# CDR3 mutations in a nanobody modelled against a PqqD family protein

An aspartate sits midway along a mostly nonpolar strand of the target, a PqqD family protein from an Actinomycetota bacterium. This strand and the nearby helices form the site for a 124-residue nanobody. Structures and mutation effects alike are inferred from a prediction model, not measured.

Target: MSGQADRYRRMPLVEWTVSNNAVQLSPPTGKAVDLVGSAAVVWAVLEEPRTLAAVTREAFDLDPALDEYQVRTILESLVAQRVVARDAADGAGDVAV

Starting nanobody: QVQLVESGGGLVQTGDSLRLSCAASGRLFSIPIMGWFRQAPGKERELVAAIVLSDGSTYYADFAKGRFTISRDNAKNMLYLRMSSLKPEDTAVYYCAASREVYIISYNEDSYYWGQGTQVTVSS

Numbering is sequential along each chain and follows no antibody scheme. In the starting model, nanobody CDR3 residues Y103, I105 and Y107 form backbone hydrogen bonds with target V36, D34 and A32, respectively. Nanobody I104 lies between this strand and a helix, where E101 bonds to target S77, and S106 and S111 to target Q81.

Every mutation lies in CDR3. Each design is built on and compared with the reference, the best design so far, which is initially the starting nanobody.

## I105S

Following I105S, predicted binding is reduced. The isoleucine pairs its backbone with target D34, whereas the serine design cannot be placed reliably. Serine has the same backbone groups, so the branched side chain may help hold the loop extended.

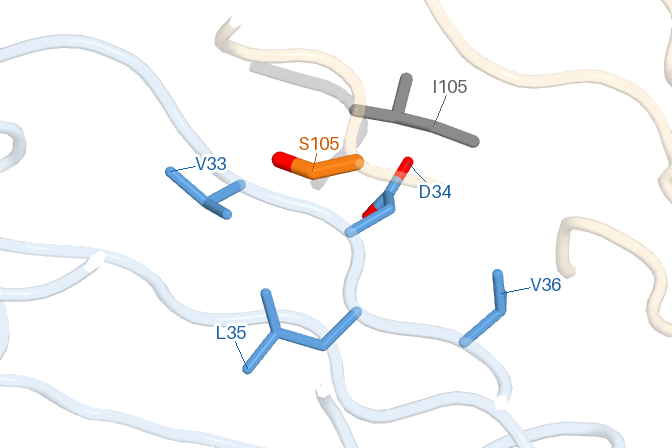
I105S beside target V33, D34, L35 and V36, with the old side chain gray, the new one orange and target residues blue. The close-ups each come from a single predicted structure, whose polar contacts are dashed; the description keeps to bonds found in a majority of the models.

## Y103W

With Y103W, predicted affinity stays about level with the reference. Tryptophan keeps the backbone bond to target V36 and the contacts with V36, S38, A39 and I74, adding G37. The larger ring fits without evident benefit, and tyrosine is retained.

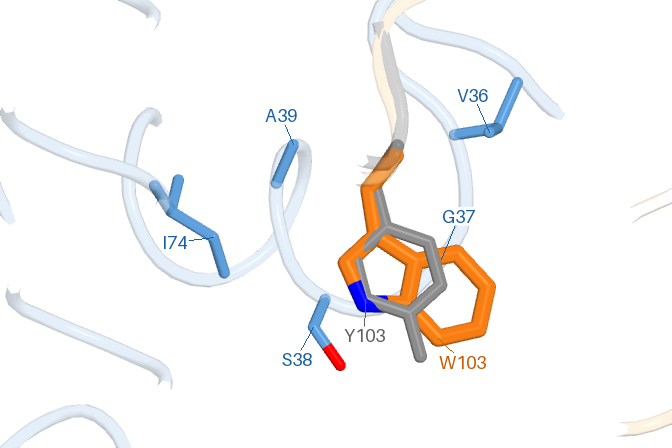
Y103W with target V36 through A39 and I74.

## Y107I

The Y107I variant is predicted to bind worse. Tyrosine rests against target A32, pairs with its backbone and hydrogen-bonds to D34. With isoleucine the docking becomes uncertain, perhaps because a hydrocarbon side chain offers the aspartate no partner.

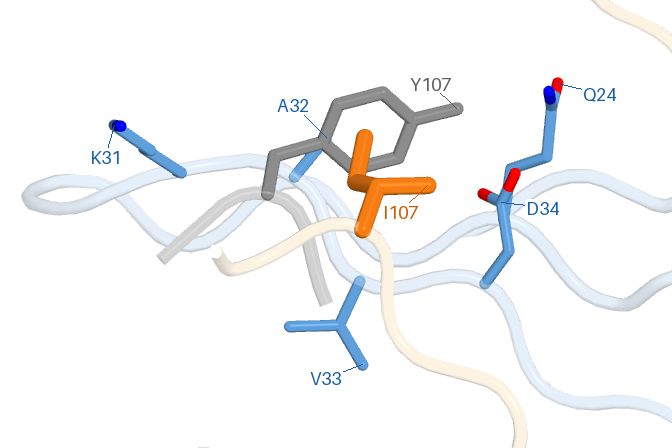
Y107I with target Q24 and K31 through D34.

## Y107R

Y107R is a large predicted improvement on the reference. Arginine replaces the hydrogen bond to target D34 with a salt bridge and lies along K31 and A32, although the backbone pairing with A32 is lost. Charge complementarity probably accounts for the gain.

Nanobody Y103 also shifts, giving up packing against target V36 and A39 and taking over the contact with target T73 from nanobody V102. This design becomes the reference.

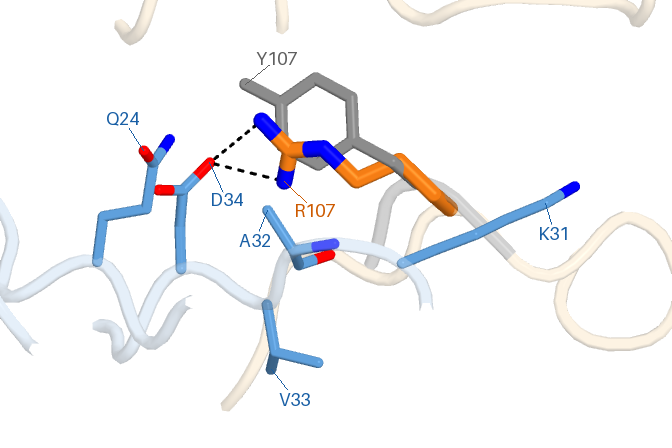
Y107R with target Q24 and K31 through D34.

## Y103F

For this nanobody, Y103F is predicted to hinder binding. Tyrosine now leans against target helix residues Q70, T73 and I74. Phenylalanine keeps the backbone bond but settles against target V36, S38 and A39. The hydroxyl may favor the position beside the partly polar helix, although no specific bond to it is evident.

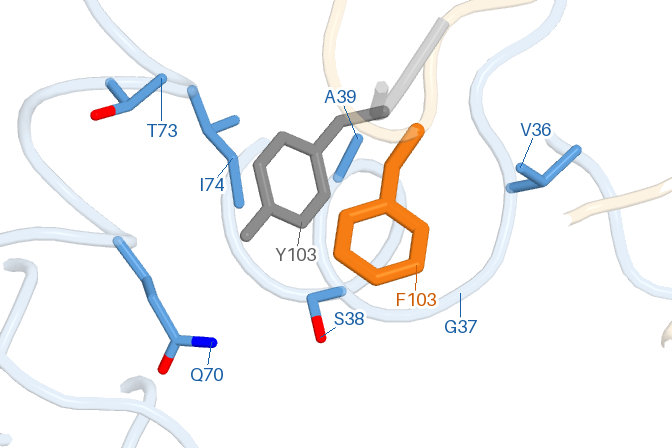
Y103F with target V36 through A39, Q70, T73 and I74.

## S106N

Following S106N, predicted binding is sharply reduced. Serine hydrogen-bonds to target Q81, and the asparagine design finds no dependable binding mode. Asparagine can also form hydrogen bonds, so its extra bulk or different geometry is the likely problem.

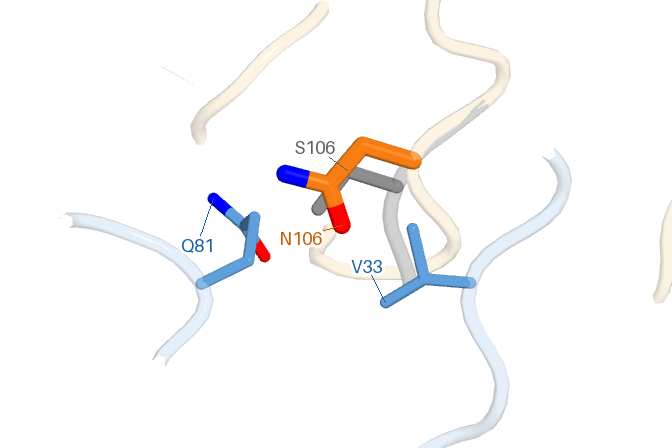
S106N with target V33 and Q81.

## R107L

With R107L, predicted affinity falls far below the reference. Arginine contacts target K31 and A32 and pairs with D34, while leucine leaves the complex poorly defined. Nonpolar bulk apparently cannot stand in for the salt bridge.

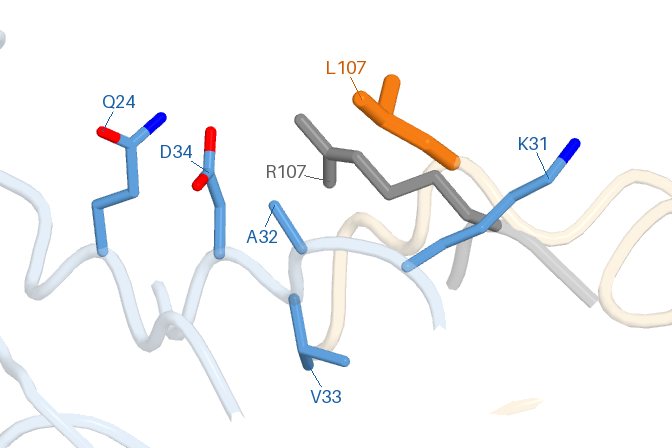
R107L with target Q24 and K31 through D34.

## R107E

The R107E variant is predicted to bind far worse. Glutamate still touches target K31 and A32 and restores backbone pairing with A32, but the salt bridge disappears and a negative charge now sits near target D34. Nanobody Y103 also loses target T73. Because the packing at position 107 survives, charge is the likeliest cause.

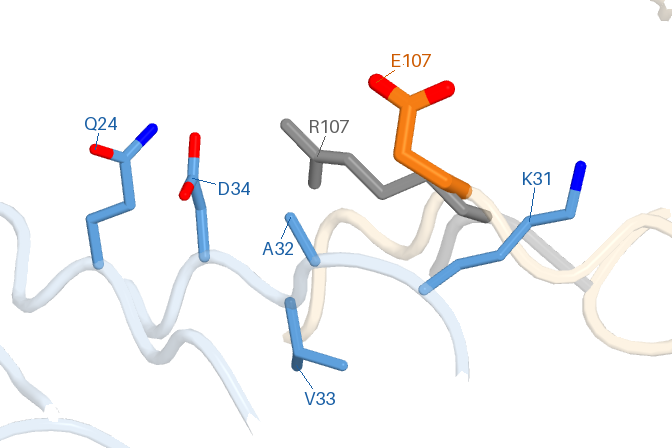
R107E with target Q24 and K31 through D34.

## I105W

I105W is a large predicted regression from the reference. Here isoleucine both pairs with the backbone of target D34 and fits against D34 and V36. Tryptophan yields no reliable placement, possibly because its ring crowds the paired strands. Together with I105S, this suggests a preference for a medium-sized, branched hydrophobic residue.

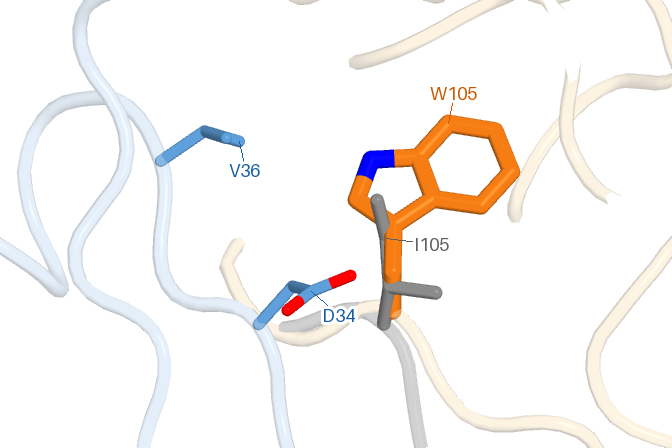
I105W with target D34 and V36.

## Y103W in the Y107R background

In this background, Y103W is expected to hinder binding. Tryptophan keeps the backbone bond and target I74, but exchanges Q70 and T73 for the stretch from V36 to A39. A new hydrogen bond from nanobody E101 to target Q81 does not compensate. The mutation may have been neutral earlier because the starting tyrosine already lay against that stretch and had no such contacts with Q70 and T73 to lose.

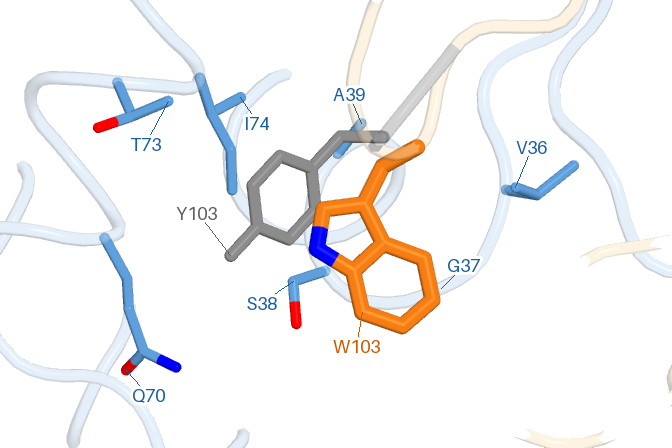
Y103W with target V36 through A39, Q70, T73 and I74.

## R107N

Following R107N, computed binding is greatly reduced. Asparagine touches target K31 and pairs with the A32 backbone but does not engage D34. Nanobody N108 and S111 gain contacts with target K31 and Q81, respectively, while Y103 loses target T73. Since a neutral residue also fares badly, repulsion alone is unlikely to explain the glutamate result, and the salt bridge itself appears to matter.

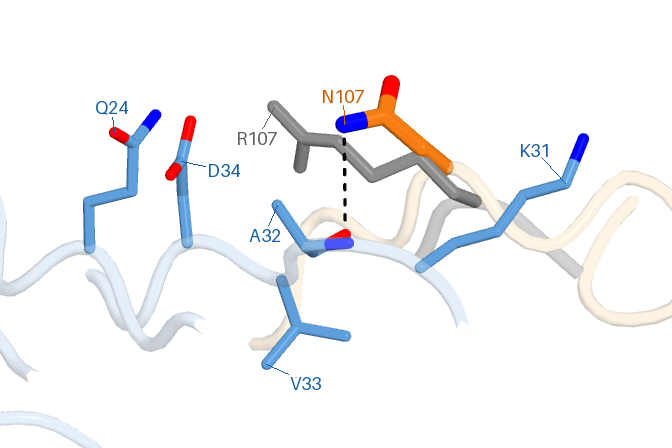
R107N with target Q24 and K31 through D34.

## E101P

With E101P, predicted affinity declines steeply. Glutamate hydrogen-bonds to target S77, and the proline design has no well-defined orientation on the target. Proline both removes the polar group and restricts the loop backbone, and either change could be responsible.

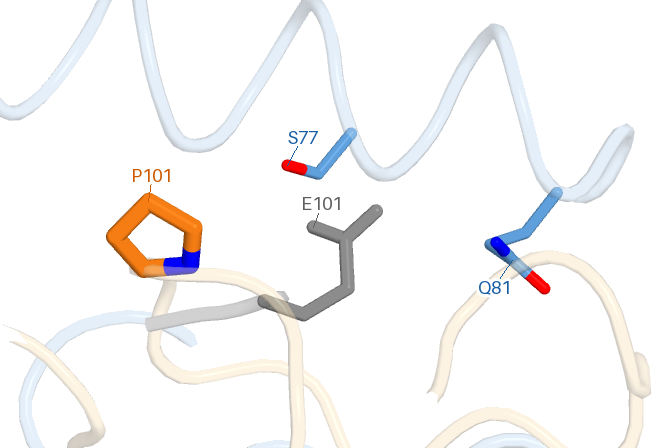
E101P, laid onto the earlier design's pose, with target S77 and Q81.

## D110Y

The D110Y variant is predicted to bind better. Neither aspartate nor tyrosine makes a persistent contact with the target, so direct contacts do not explain the gain. The mutation is carried forward, making Y107R/D110Y the reference.

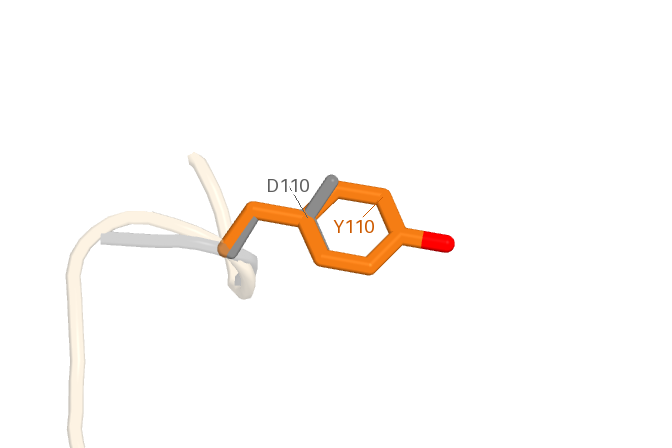
D110Y, with no target residue close enough to be drawn.

## S106N in the Y107R/D110Y background

S106N is a large predicted setback from this reference too. Serine still bonds to target Q81, and asparagine again leaves the docking unresolved, consistent with a need for a small polar side chain.

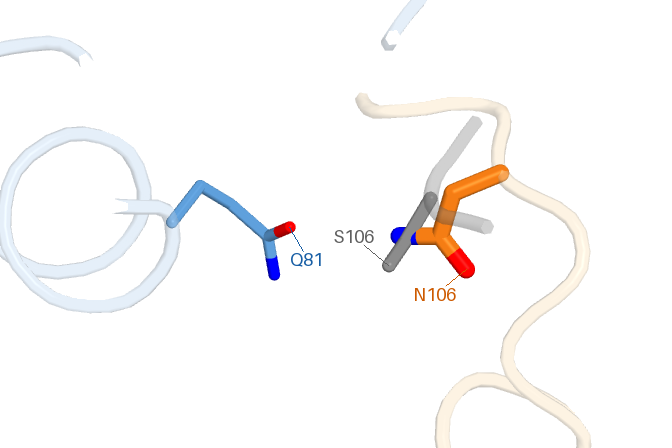
S106N with target Q81.

## Y103F in the Y107R/D110Y background

Here Y103F is predicted to hinder binding severely. Phenylalanine retains the backbone bond and target I74 but leaves Q70 and T73 for V36, S38 and A39. Nanobody V52 also loses contact with target V36, and R107 loses a hydrogen bond that it makes to the target A32 backbone in this reference. These wider losses may explain why the penalty is larger than before.

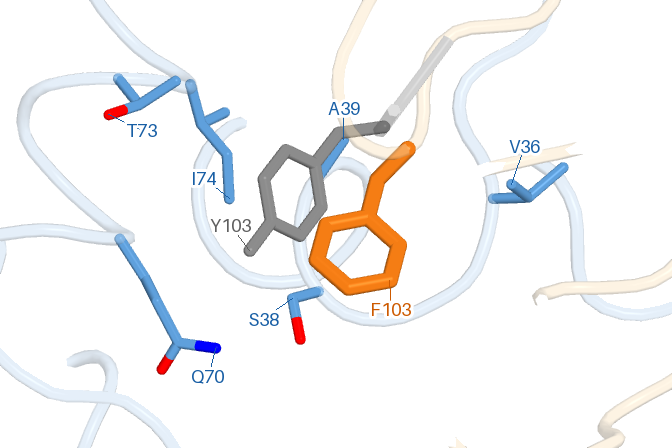
Y103F with target V36, S38, A39, Q70, T73 and I74.

## R107L in the Y107R/D110Y background

Following R107L, predicted binding is again greatly reduced. Leucine can reproduce neither arginine's salt bridge to target D34 nor its hydrogen bond to the A32 backbone, and no convincing complex emerges. D110Y does not offset the loss.

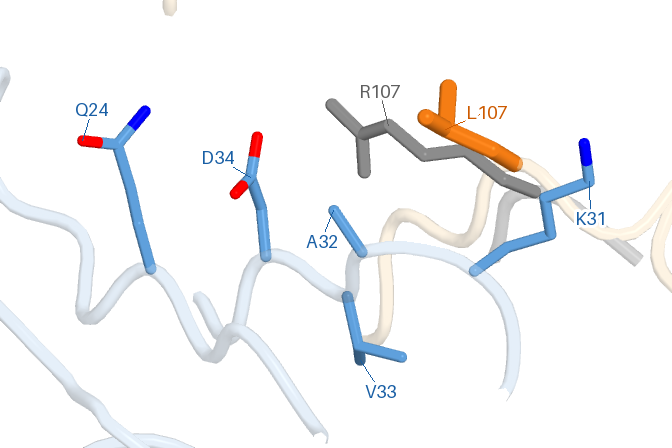
R107L with target Q24 and K31 through D34.

## The resulting design and the target's preferences

The best design is Y107R/D110Y. It is predicted to bind far better than the starting nanobody, and its interface is modelled with moderate confidence.

Final nanobody: QVQLVESGGGLVQTGDSLRLSCAASGRLFSIPIMGWFRQAPGKERELVAAIVLSDGSTYYADFAKGRFTISRDNAKNMLYLRMSSLKPEDTAVYYCAASREVYIISRNEYSYYWGQGTQVTVSS

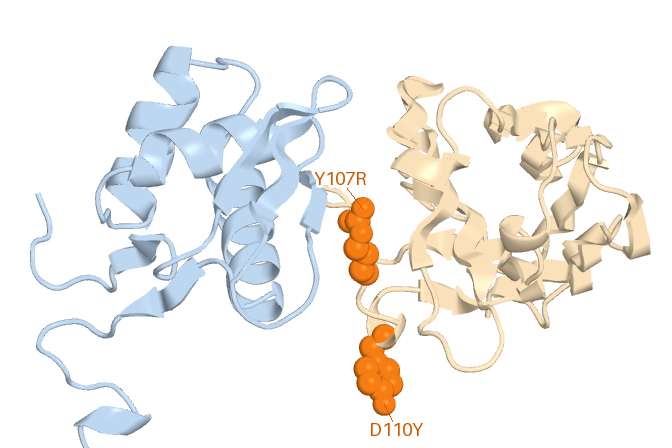
The whole final complex, with the target pale blue, the nanobody pale orange and the side chains changed by Y107R/D110Y as orange spheres.

The predictions favor a CDR3 whose backbone pairs with target V36 and D34 through positions 103 and 105. The clearest side-chain preference is for arginine at 107, long and positive enough to form a salt bridge with target D34. Alongside it, they favor tyrosine at 103 against target Q70, T73 and I74, isoleucine at 105, a small serine at 106 for target Q81, and glutamate at 101 for target S77. Tyrosine is preferred to aspartate at 110, for reasons that remain unclear.

Other contacts are untested by mutation: nanobody I104 meets target V33 and Q81, and nanobody V52, Y59 and K65 meet target V36, A22 and S19, respectively.

The predictions disfavor acidic, aliphatic or short neutral residues at 107, much smaller or larger residues at 105, asparagine at 106 and proline at 101. Once R107 is present, they also disfavor phenylalanine or tryptophan at 103.